The target is HypA from Moorella glycerini, a maturation factor that helps deliver nickel to hydrogenase enzymes. The binder is a 92-residue minibinder, changed by one or two swaps at a time, with each variant compared against the best design so far, called the baseline here. The structures are models, and whether a swap helped, hurt or did nothing was decided by computation, not by experiment.

Target sequence: MNCMHELALMQGILDVVTKNAHSYGLRRITKIKLVIGKLRAVVPDSLEFCFTTLKEDIPLIAQGELEVEIKEIEGSCRRCSHQFLVEGYRFRCPQCECTDVDIVSGSELYVDYIEGD

Starting binder: LSRKRIRIKLPREVNIASFAEAVENFVEFAMNQDDDEADIDDIINNFFYFFFNFLADDDDMDDEDYEELKERFEEAFEEFLEEVRERRRKKK

Co-folded model of the target and the binder:
């Protein structure tokens, strides 16, 4: 399994999480809630594997769990204002078939929250 | 419990790798659609436009580097998508 970009992504996430946990005075992190849009083309199982691997060397997070929420791709038609879930990569309004659409969800990458003590 | 929302910006190399996987996913999607050629061309163009703009969002890139990246990206992407269109014609 080649998870080079998931590994780099998870390392960046854990660096930011660690810095924030230290500023909050946390002794350990028990849970990280991650929100990722489908447009990021991230394989959740690969991301979980990278988390499990990297956390072994980070005492702050070693006993923590990762929860991943995948956001669907949502579009909004500029012609008729219809909002819809984009199936696959079909950026076309299902109501009027216009291709002039805004993508309003699906590109997220953020840590929703962390839990710890 | 402490809860804080932390927004994370991806490193550039991760964005490039994510694009390569998104293109592969797009090809599989496009190969399985029953649309005619004109409609699939619209879908291809929308994917190209949206995803390039998404990946090219980099505060540290000057205008010359952006235009060079765009030209290389467009050429490689169009060649790749023309191969997808040819495969679709043969499949039918």

The site on the target combines three kinds of surface. One is the exposed edge of a strand, from Leu109 to Asp117, which can pair with a strand of the binder. The second is a helical face including His5, Leu9, Val16 and Asn20, with Leu39 and Arg40 on a neighboring helix. The third is a loop from Gly88 to Arg92, where aromatic Tyr89 and Phe91 alternate with basic Arg90 and Arg92.

The starting binder meets the strand edge with its own N-terminal strands, where its Arg3 forms a salt bridge with the target's Glu115. Its helix 1 lays Phe26 and Phe29 against the target's Tyr89. Acidic residues at 35, 39 and 42 face the target's arginines, and helix 2 contributes Phe47, Phe50 and Phe54.

## Isoleucine 8 and alanine 30

This variant combined isoleucine 8 to glutamine, in strand 2, with alanine 30 to methionine, in helix 1. It ranked better than the starting design and became the baseline. Ile8 had packed on the target's Val16 and Val111. Gln8 kept the Val16 contact, added a hydrogen bond to Asn20 and paired through its backbone with Val111. Residue 30 had no steady target contact before or after. A polar side chain probably suits the spot beside Asn20, but the two swaps were not separated.

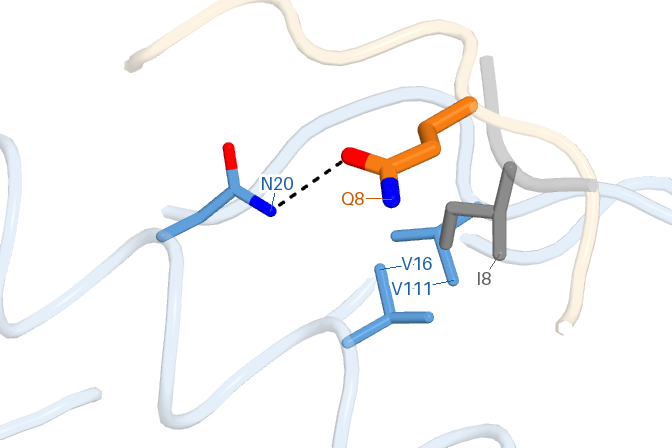
Isoleucine 8 to glutamine, with the old side chain gray, the new one orange and the target's Val16, Asn20 and Val111 blue; the old binder is laid onto the new pose. In every panel, a dashed line is a polar contact in that particular model; the discussion ignores those that don't recur across predictions.

## Asparagine 15

Here the only swap was asparagine 15 to tyrosine, in helix 1. It is expected to reduce affinity, so the baseline stood. Asn15 had hydrogen-bonded to the target's Arg40 through both its side chain and its backbone. Tyr15 only packed against that arginine. The likely cost is the lost polar contact, which the larger aromatic ring did not replace.

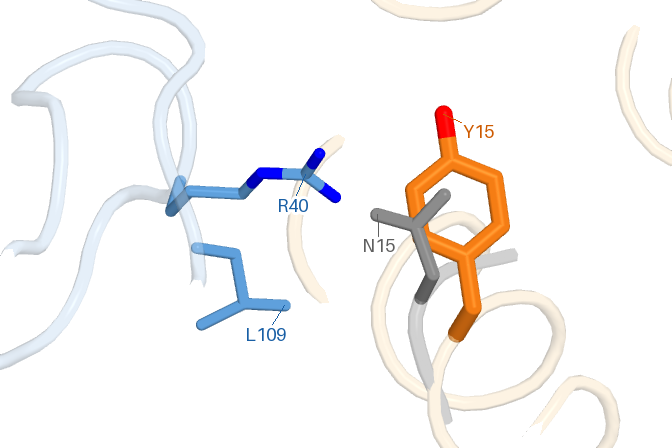
Asparagine 15 to tyrosine, shown with the target's Arg40 and Leu109.

## Arginine 3 and lysine 9

Arginine 3 to threonine, in strand 1, was paired with lysine 9 to proline, in strand 2. The variant ranked level with the baseline, which was kept. Arg3 had bridged to the target's Glu115 and hydrogen-bonded to Tyr113, though it also sat near the like-charged Lys31. Thr3 still packed on Tyr113 and Glu115 and hydrogen-bonded to the latter. Residue 9 made only glancing contact either way. Escaping Lys31 may have offset the lost salt bridge.

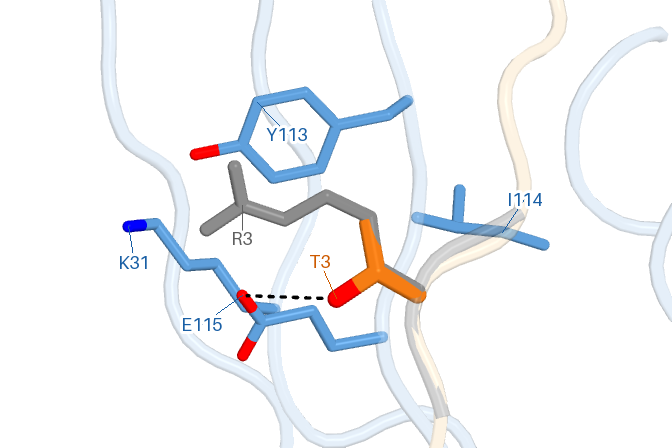
Arginine 3 to threonine, shown with the target's Lys31, Tyr113, Ile114 and Glu115.

## Phenylalanine 26

Phenylalanine 26 to tyrosine, in helix 1, was tested alone. Predicted affinity was essentially unchanged, and the baseline stayed in place. Both side chains packed on the target's Tyr89. Tyrosine keeps the aromatic ring and adds only a hydroxyl, which probably explains the tolerance.

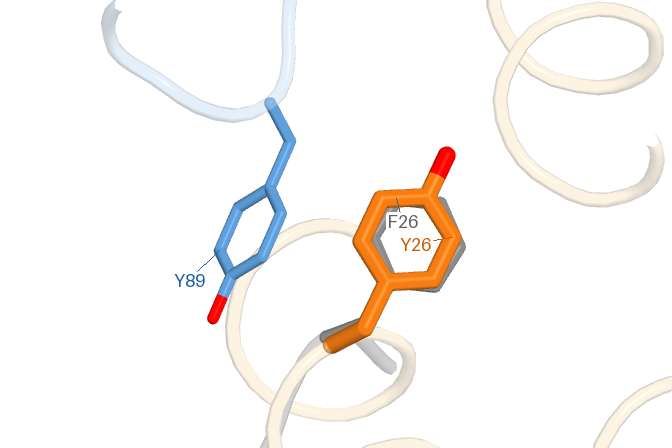
Phenylalanine 26 to tyrosine, shown with the target's Tyr89.

## Phenylalanine 54

Phenylalanine 54 to methionine, in helix 2, was also a lone swap. It ranked better and became the new baseline. Phe54 had only grazed the target's Arg40, whereas Met54 packed on Leu39 and Ser107. The binder's Phe50 also picked up a contact with Phe91. A flexible, greasy side chain probably fits this shallow contact better than a rigid ring.

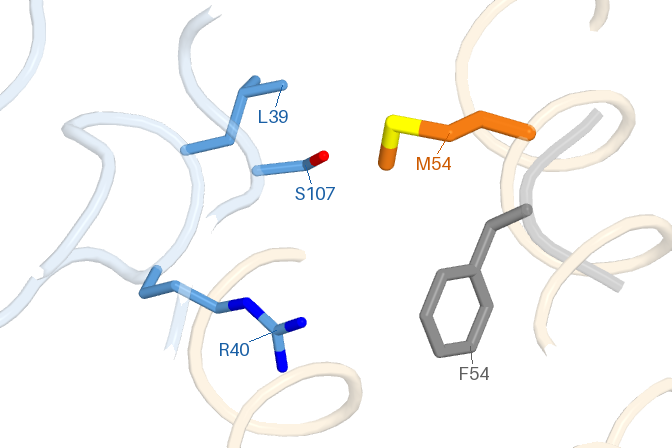
Phenylalanine 54 to methionine, shown with the target's Leu39, Arg40 and Ser107.

## Arginine 3 and asparagine 46

Arginine 3 to threonine returned, this time with asparagine 46 to histidine, in helix 2. The pair ranked worse and was dropped. Thr3 again exchanged the salt bridge to the target's Glu115 for a hydrogen bond. His46 actually gained listed contacts, with a hydrogen bond to the backbone of Phe91 and packing on Thr99. Meanwhile the binder's Asp39 lost its salt bridge with Arg90. That lost charge pairing may matter, since the threonine had been tolerated in other company, but this variant does not isolate the histidine.

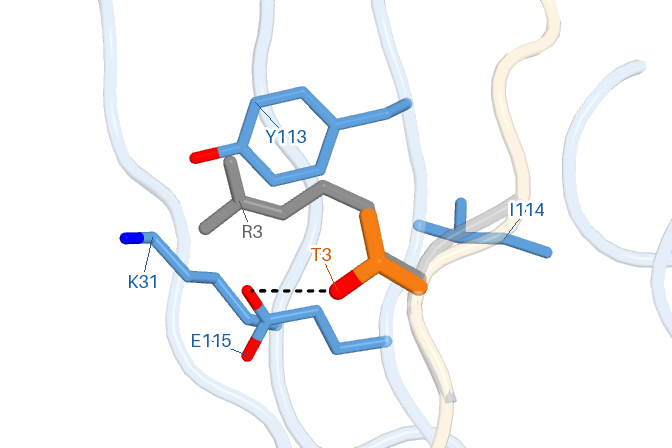
Arginine 3 to threonine, shown with the target's Lys31, Tyr113, Ile114 and Glu115.

## Alanine 22 and phenylalanine 50

Alanine 22 to methionine, in helix 1, came with phenylalanine 50 to alanine, in helix 2. Together they are expected to enhance affinity, and the variant became the baseline. Met22 reached the target's Leu39 as well as Arg40, which Ala22 had already touched. Ala50 gave up Val101 but kept Phe91 and Ile103, while the neighboring Tyr49 gained a hydrogen bond to Asp100. The longer methionine plausibly adds greasy contact, and the smaller alanine may make room nearby; their shares cannot be divided.

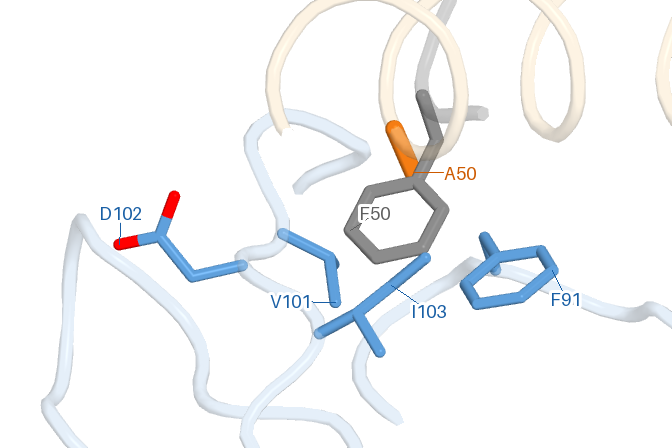
Phenylalanine 50 to alanine, shown with the target's Phe91, Val101, Asp102 and Ile103.

## Lysine 4 and glutamate 21

Lysine 4 to isoleucine, in strand 1, was joined by glutamate 21 to arginine, in helix 1. The result was inferior by the score, leaving the baseline unchanged. Residue 4 still packed on the target's Tyr24 and Leu26 and paired through its backbone with Ile114, and residue 21 still packed on His5. The contacts therefore do not account for the drop.

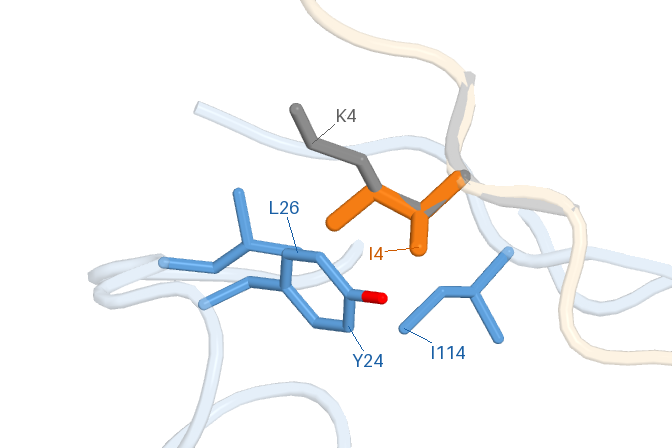
Lysine 4 to isoleucine, shown with the target's Tyr24, Leu26 and Ile114.

## Leucine 10 and proline 11

Two adjacent loop residues changed: leucine 10 to tryptophan and proline 11 to leucine. The variant ranked far worse and was not carried forward. In the baseline, Leu10 packed on the target's Ile13 and Leu109, with backbone pairing to Leu109, and Pro11 packed on Gly12. The model could not place the altered binder reliably, so no new contacts can be read. Tryptophan's bulk may be too much for this tight spot, though either swap could be responsible.

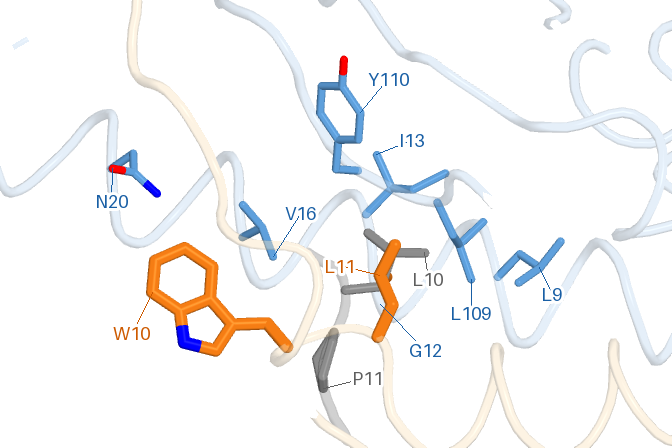
Leucine 10 to tryptophan and proline 11 to leucine, shown with the target's Leu9, Gly12, Ile13, Val16, Asn20, Leu109 and Tyr110; the variant is laid onto the earlier design's pose.

## Arginine 7 and aspartate 42

Arginine 7 to lysine, in strand 2, was combined with aspartate 42 to isoleucine, in helix 2. Predicted affinity fell, and the baseline held. Lys7 kept its packing on the target's Tyr110 and its backbone pairing with Val111 and Asp112, but lost the side chain's salt bridge to Asp112 and hydrogen bond to Tyr110. Ile42 had no steady contact where Asp42 had bridged to Arg92. Losing the negative charge opposite Arg92 is a plausible cause, but the swaps were made together.

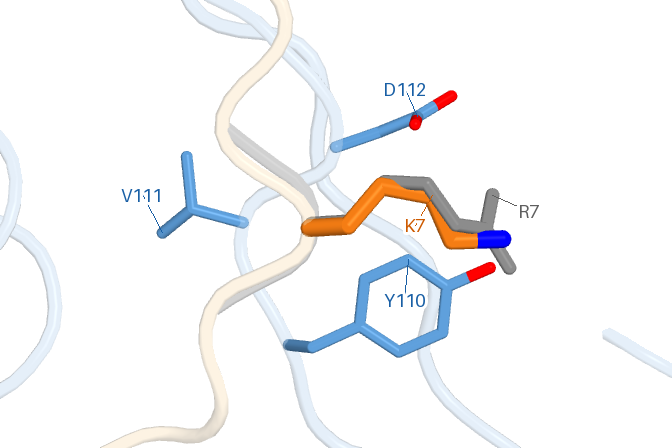
Arginine 7 to lysine, shown with the target's Tyr110, Val111 and Asp112.

## Glutamate 21 and phenylalanine 26

Glutamate 21 to arginine appeared again, now beside phenylalanine 26 to leucine, both in helix 1. This one ranked far worse than the baseline, which remained. Arg21 still packed on the target's His5, and Leu26 still packed on Tyr89. Leucine is greasy but lacks the ring that phenylalanine and tyrosine share, and that may weaken its match to Tyr89. The arginine could also have contributed.

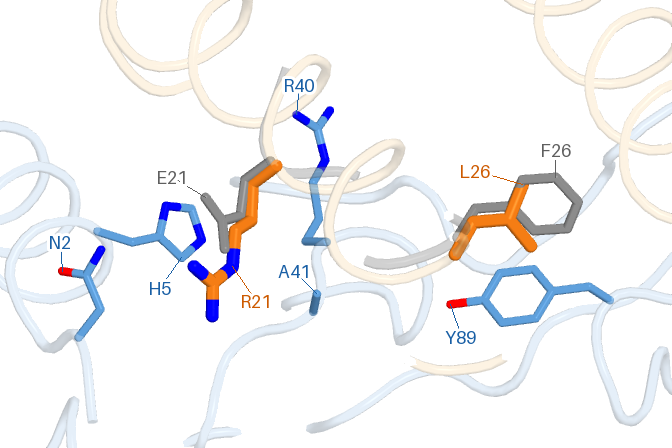
Glutamate 21 to arginine and phenylalanine 26 to leucine, shown with the target's Asn2, His5, Arg40, Ala41 and Tyr89.

## Proline 11 and alanine 50

Proline 11 to arginine, in the loop, accompanied alanine 50 to arginine, in helix 2. Despite new salt bridges, the variant fell far behind the baseline and was set aside. Arg11 bridged to the target's Asp15, and Arg50 to Asp100 and Asp102. However, Arg50 lost Phe91 and Ile103 and came close to the like-charged Arg78. A large charged side chain probably disrupts the compact, greasy contact at position 50, although the change at 11 clouds the reading.

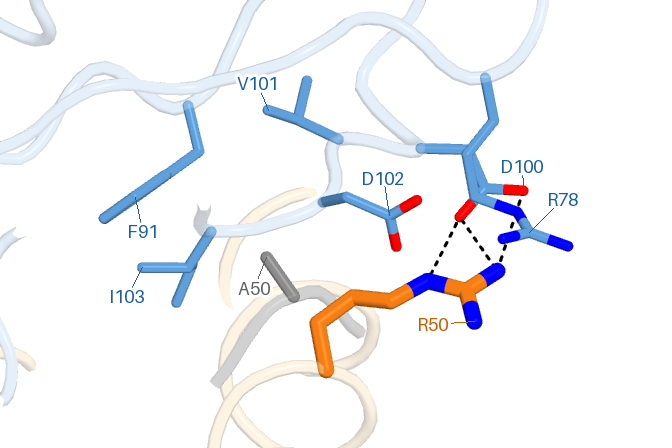
Alanine 50 to arginine, shown with the target's Arg78, Phe91, Asp100, Val101, Asp102 and Ile103.

## Isoleucine 6 and glutamine 8

Isoleucine 6 to leucine, in the loop between the strands, was tried with glutamine 8 to arginine, in strand 2. It ranked worse, so the baseline was retained. Leu6 reproduced the old contacts with the target's Asn20, Ile114 and Asp112. Arg8 kept Val16 and the backbone pairing with Val111 but lost the hydrogen bond to Asn20. That missing bond is a reasonable suspect, with the joint change leaving doubt.

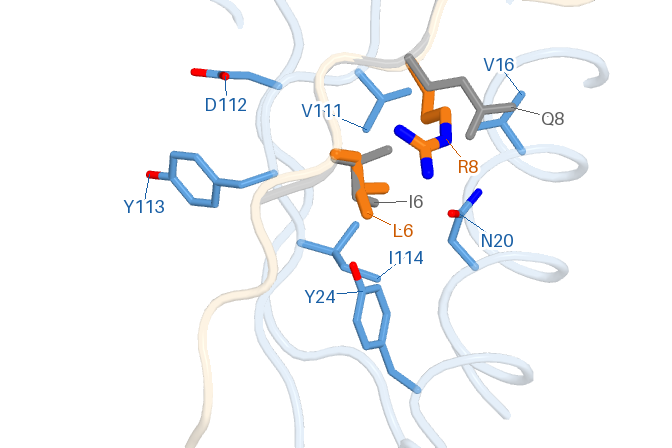
Isoleucine 6 to leucine and glutamine 8 to arginine, shown with the target's Val16, Asn20, Tyr24, Val111, Asp112, Tyr113 and Ile114.

## Aspartate 39 and isoleucine 43

Aspartate 39 to asparagine, in the loop before helix 2, was coupled with isoleucine 43 to leucine, within that helix. The variant is expected to reduce affinity and did not replace the baseline. Asp39 had bridged to the target's Arg90; Asn39 made no steady contact. Leu43 kept Arg90 but lost Tyr89. Asparagine is similar in size to aspartate but uncharged, so the lost charge pairing is one likely cost.

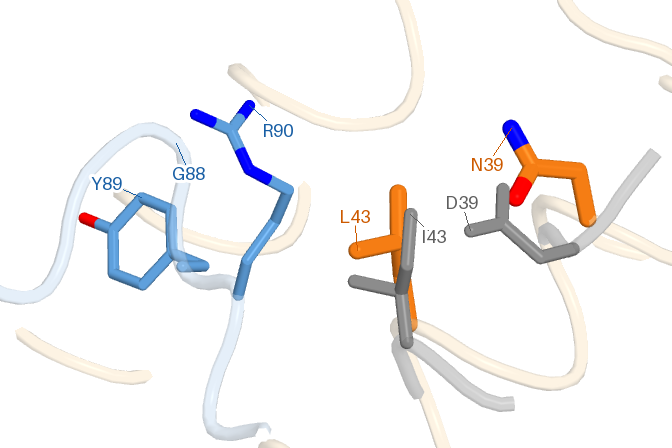
Isoleucine 43 to leucine and aspartate 39 to asparagine, shown with the target's Gly88, Tyr89 and Arg90.

## Serine 2 and arginine 3

Serine 2 to glutamate and arginine 3 to glutamate put two acids in strand 1. Even so, the variant scored about even with the baseline, which was kept. Residue 2 preserved its backbone pairing with the target's Gly116. Glu3 still packed on Tyr113 and Glu115, but now set like charge beside Glu115. The contacts do not show what made up for this.

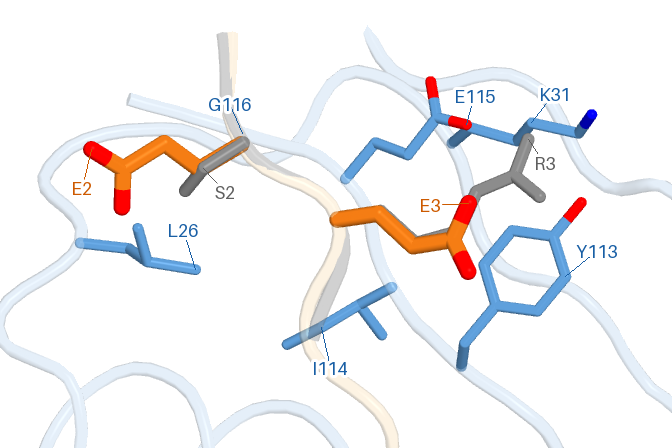
Arginine 3 to glutamate and serine 2 to glutamate, shown with the target's Leu26, Lys31, Tyr113, Ile114, Glu115 and Gly116.

## Arginine 3 and arginine 7

Arginine 3 to glutamine, in strand 1, was made with arginine 7 to glutamate, in strand 2. No meaningful shift in affinity was predicted, and the baseline stood. Gln3 hydrogen-bonded to the target's Glu115 in place of the salt bridge. Glu7 lost its side chain's contacts with Tyr110 and sat near the like-charged Asp112, yet retained backbone pairing with Val111 and Asp112. That preserved pairing may be why the strand tolerated the change.

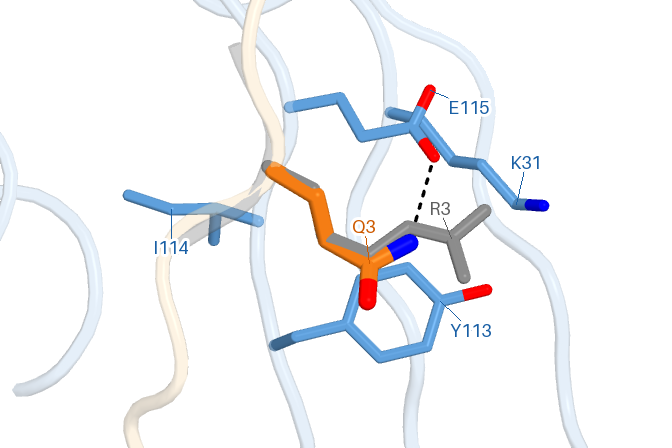
Arginine 3 to glutamine, shown with the target's Lys31, Tyr113, Ile114 and Glu115.

## Phenylalanine 26 and phenylalanine 29

Phenylalanine 26 to histidine and phenylalanine 29 to tryptophan altered two aromatics in helix 1. The pair ranked far worse, and the baseline was unchanged. Both new side chains still packed on the target's Tyr89, and Trp29 also kept Gly88. Nearby, though, the binder's Asn25 lost its hydrogen bond to Tyr89 and Ile43 its packing there. The more polar histidine and bulkier tryptophan may together disturb this patch.

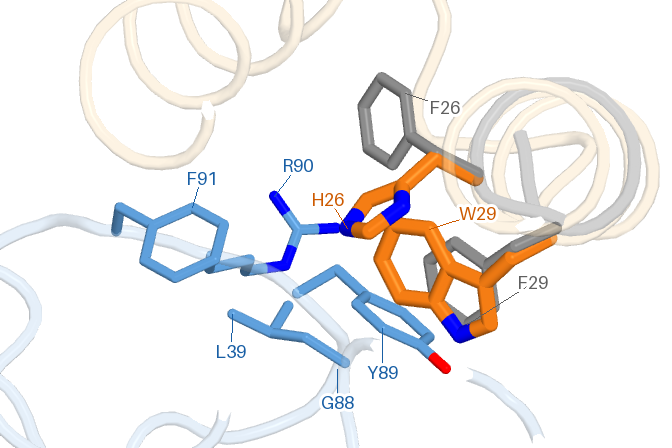
Phenylalanine 29 to tryptophan and phenylalanine 26 to histidine, shown with the target's Leu39, Gly88, Tyr89, Arg90 and Phe91.

## The final design

The best design was the variant that brought in Met22 and Ala50. It also carries Gln8, Met30 and Met54, and it ranks far better than the starting binder by prediction.

Final binder: LSRKRIRQKLPREVNIASFAEMVENFVEFMMNQDDDEADIDDIINNFFYAFFNMLADDDDMDDEDYEELKERFEEAFEEFLEEVRERRRKKK

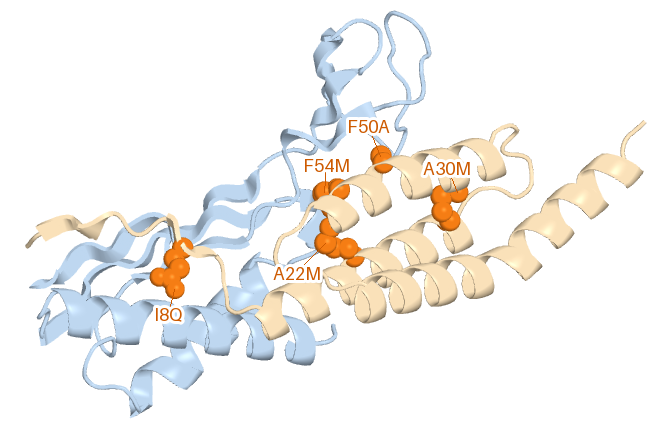
The whole final complex, with the target pale blue, the binder pale orange and the side chains that differ from the start shown as orange spheres.

## What this target wants from a binder

Along the target's strand edge, the predictions favor a binder strand that pairs through its backbone. Side chains there have some freedom: position 3 accepted threonine, glutamine and glutamate in variants that held level, and position 7 accepted glutamate in one of them. Position 8 seems to prefer glutamine, which can touch Val16 and hydrogen-bond to Asn20. Leu10 and Pro11 are best left alone, since both variants that altered this turn fell far behind, though never through one isolated swap.

Facing Arg40, the modelled preference is for asparagine at 15, the clearest single-swap loss when changed to tyrosine. Methionine suits position 54, also shown by a lone swap, and probably position 22, where it reaches Leu39.

Against Tyr89, an aromatic at 26 looks valuable: phenylalanine and tyrosine ranked alike, while leucine and histidine appeared only in much poorer variants. Phe29 is safest kept. Around Arg90 and Arg92, acids at 39 and 42 are favored, because variants that neutralized either one ranked worse. Position 50 appears to want something small and greasy, not a long charged side chain.

The broad caution is that new salt bridges did not rescue a poor fit. Glutamate 21 to arginine is also best avoided, as both variants carrying it lost ground, although its own effect was never isolated.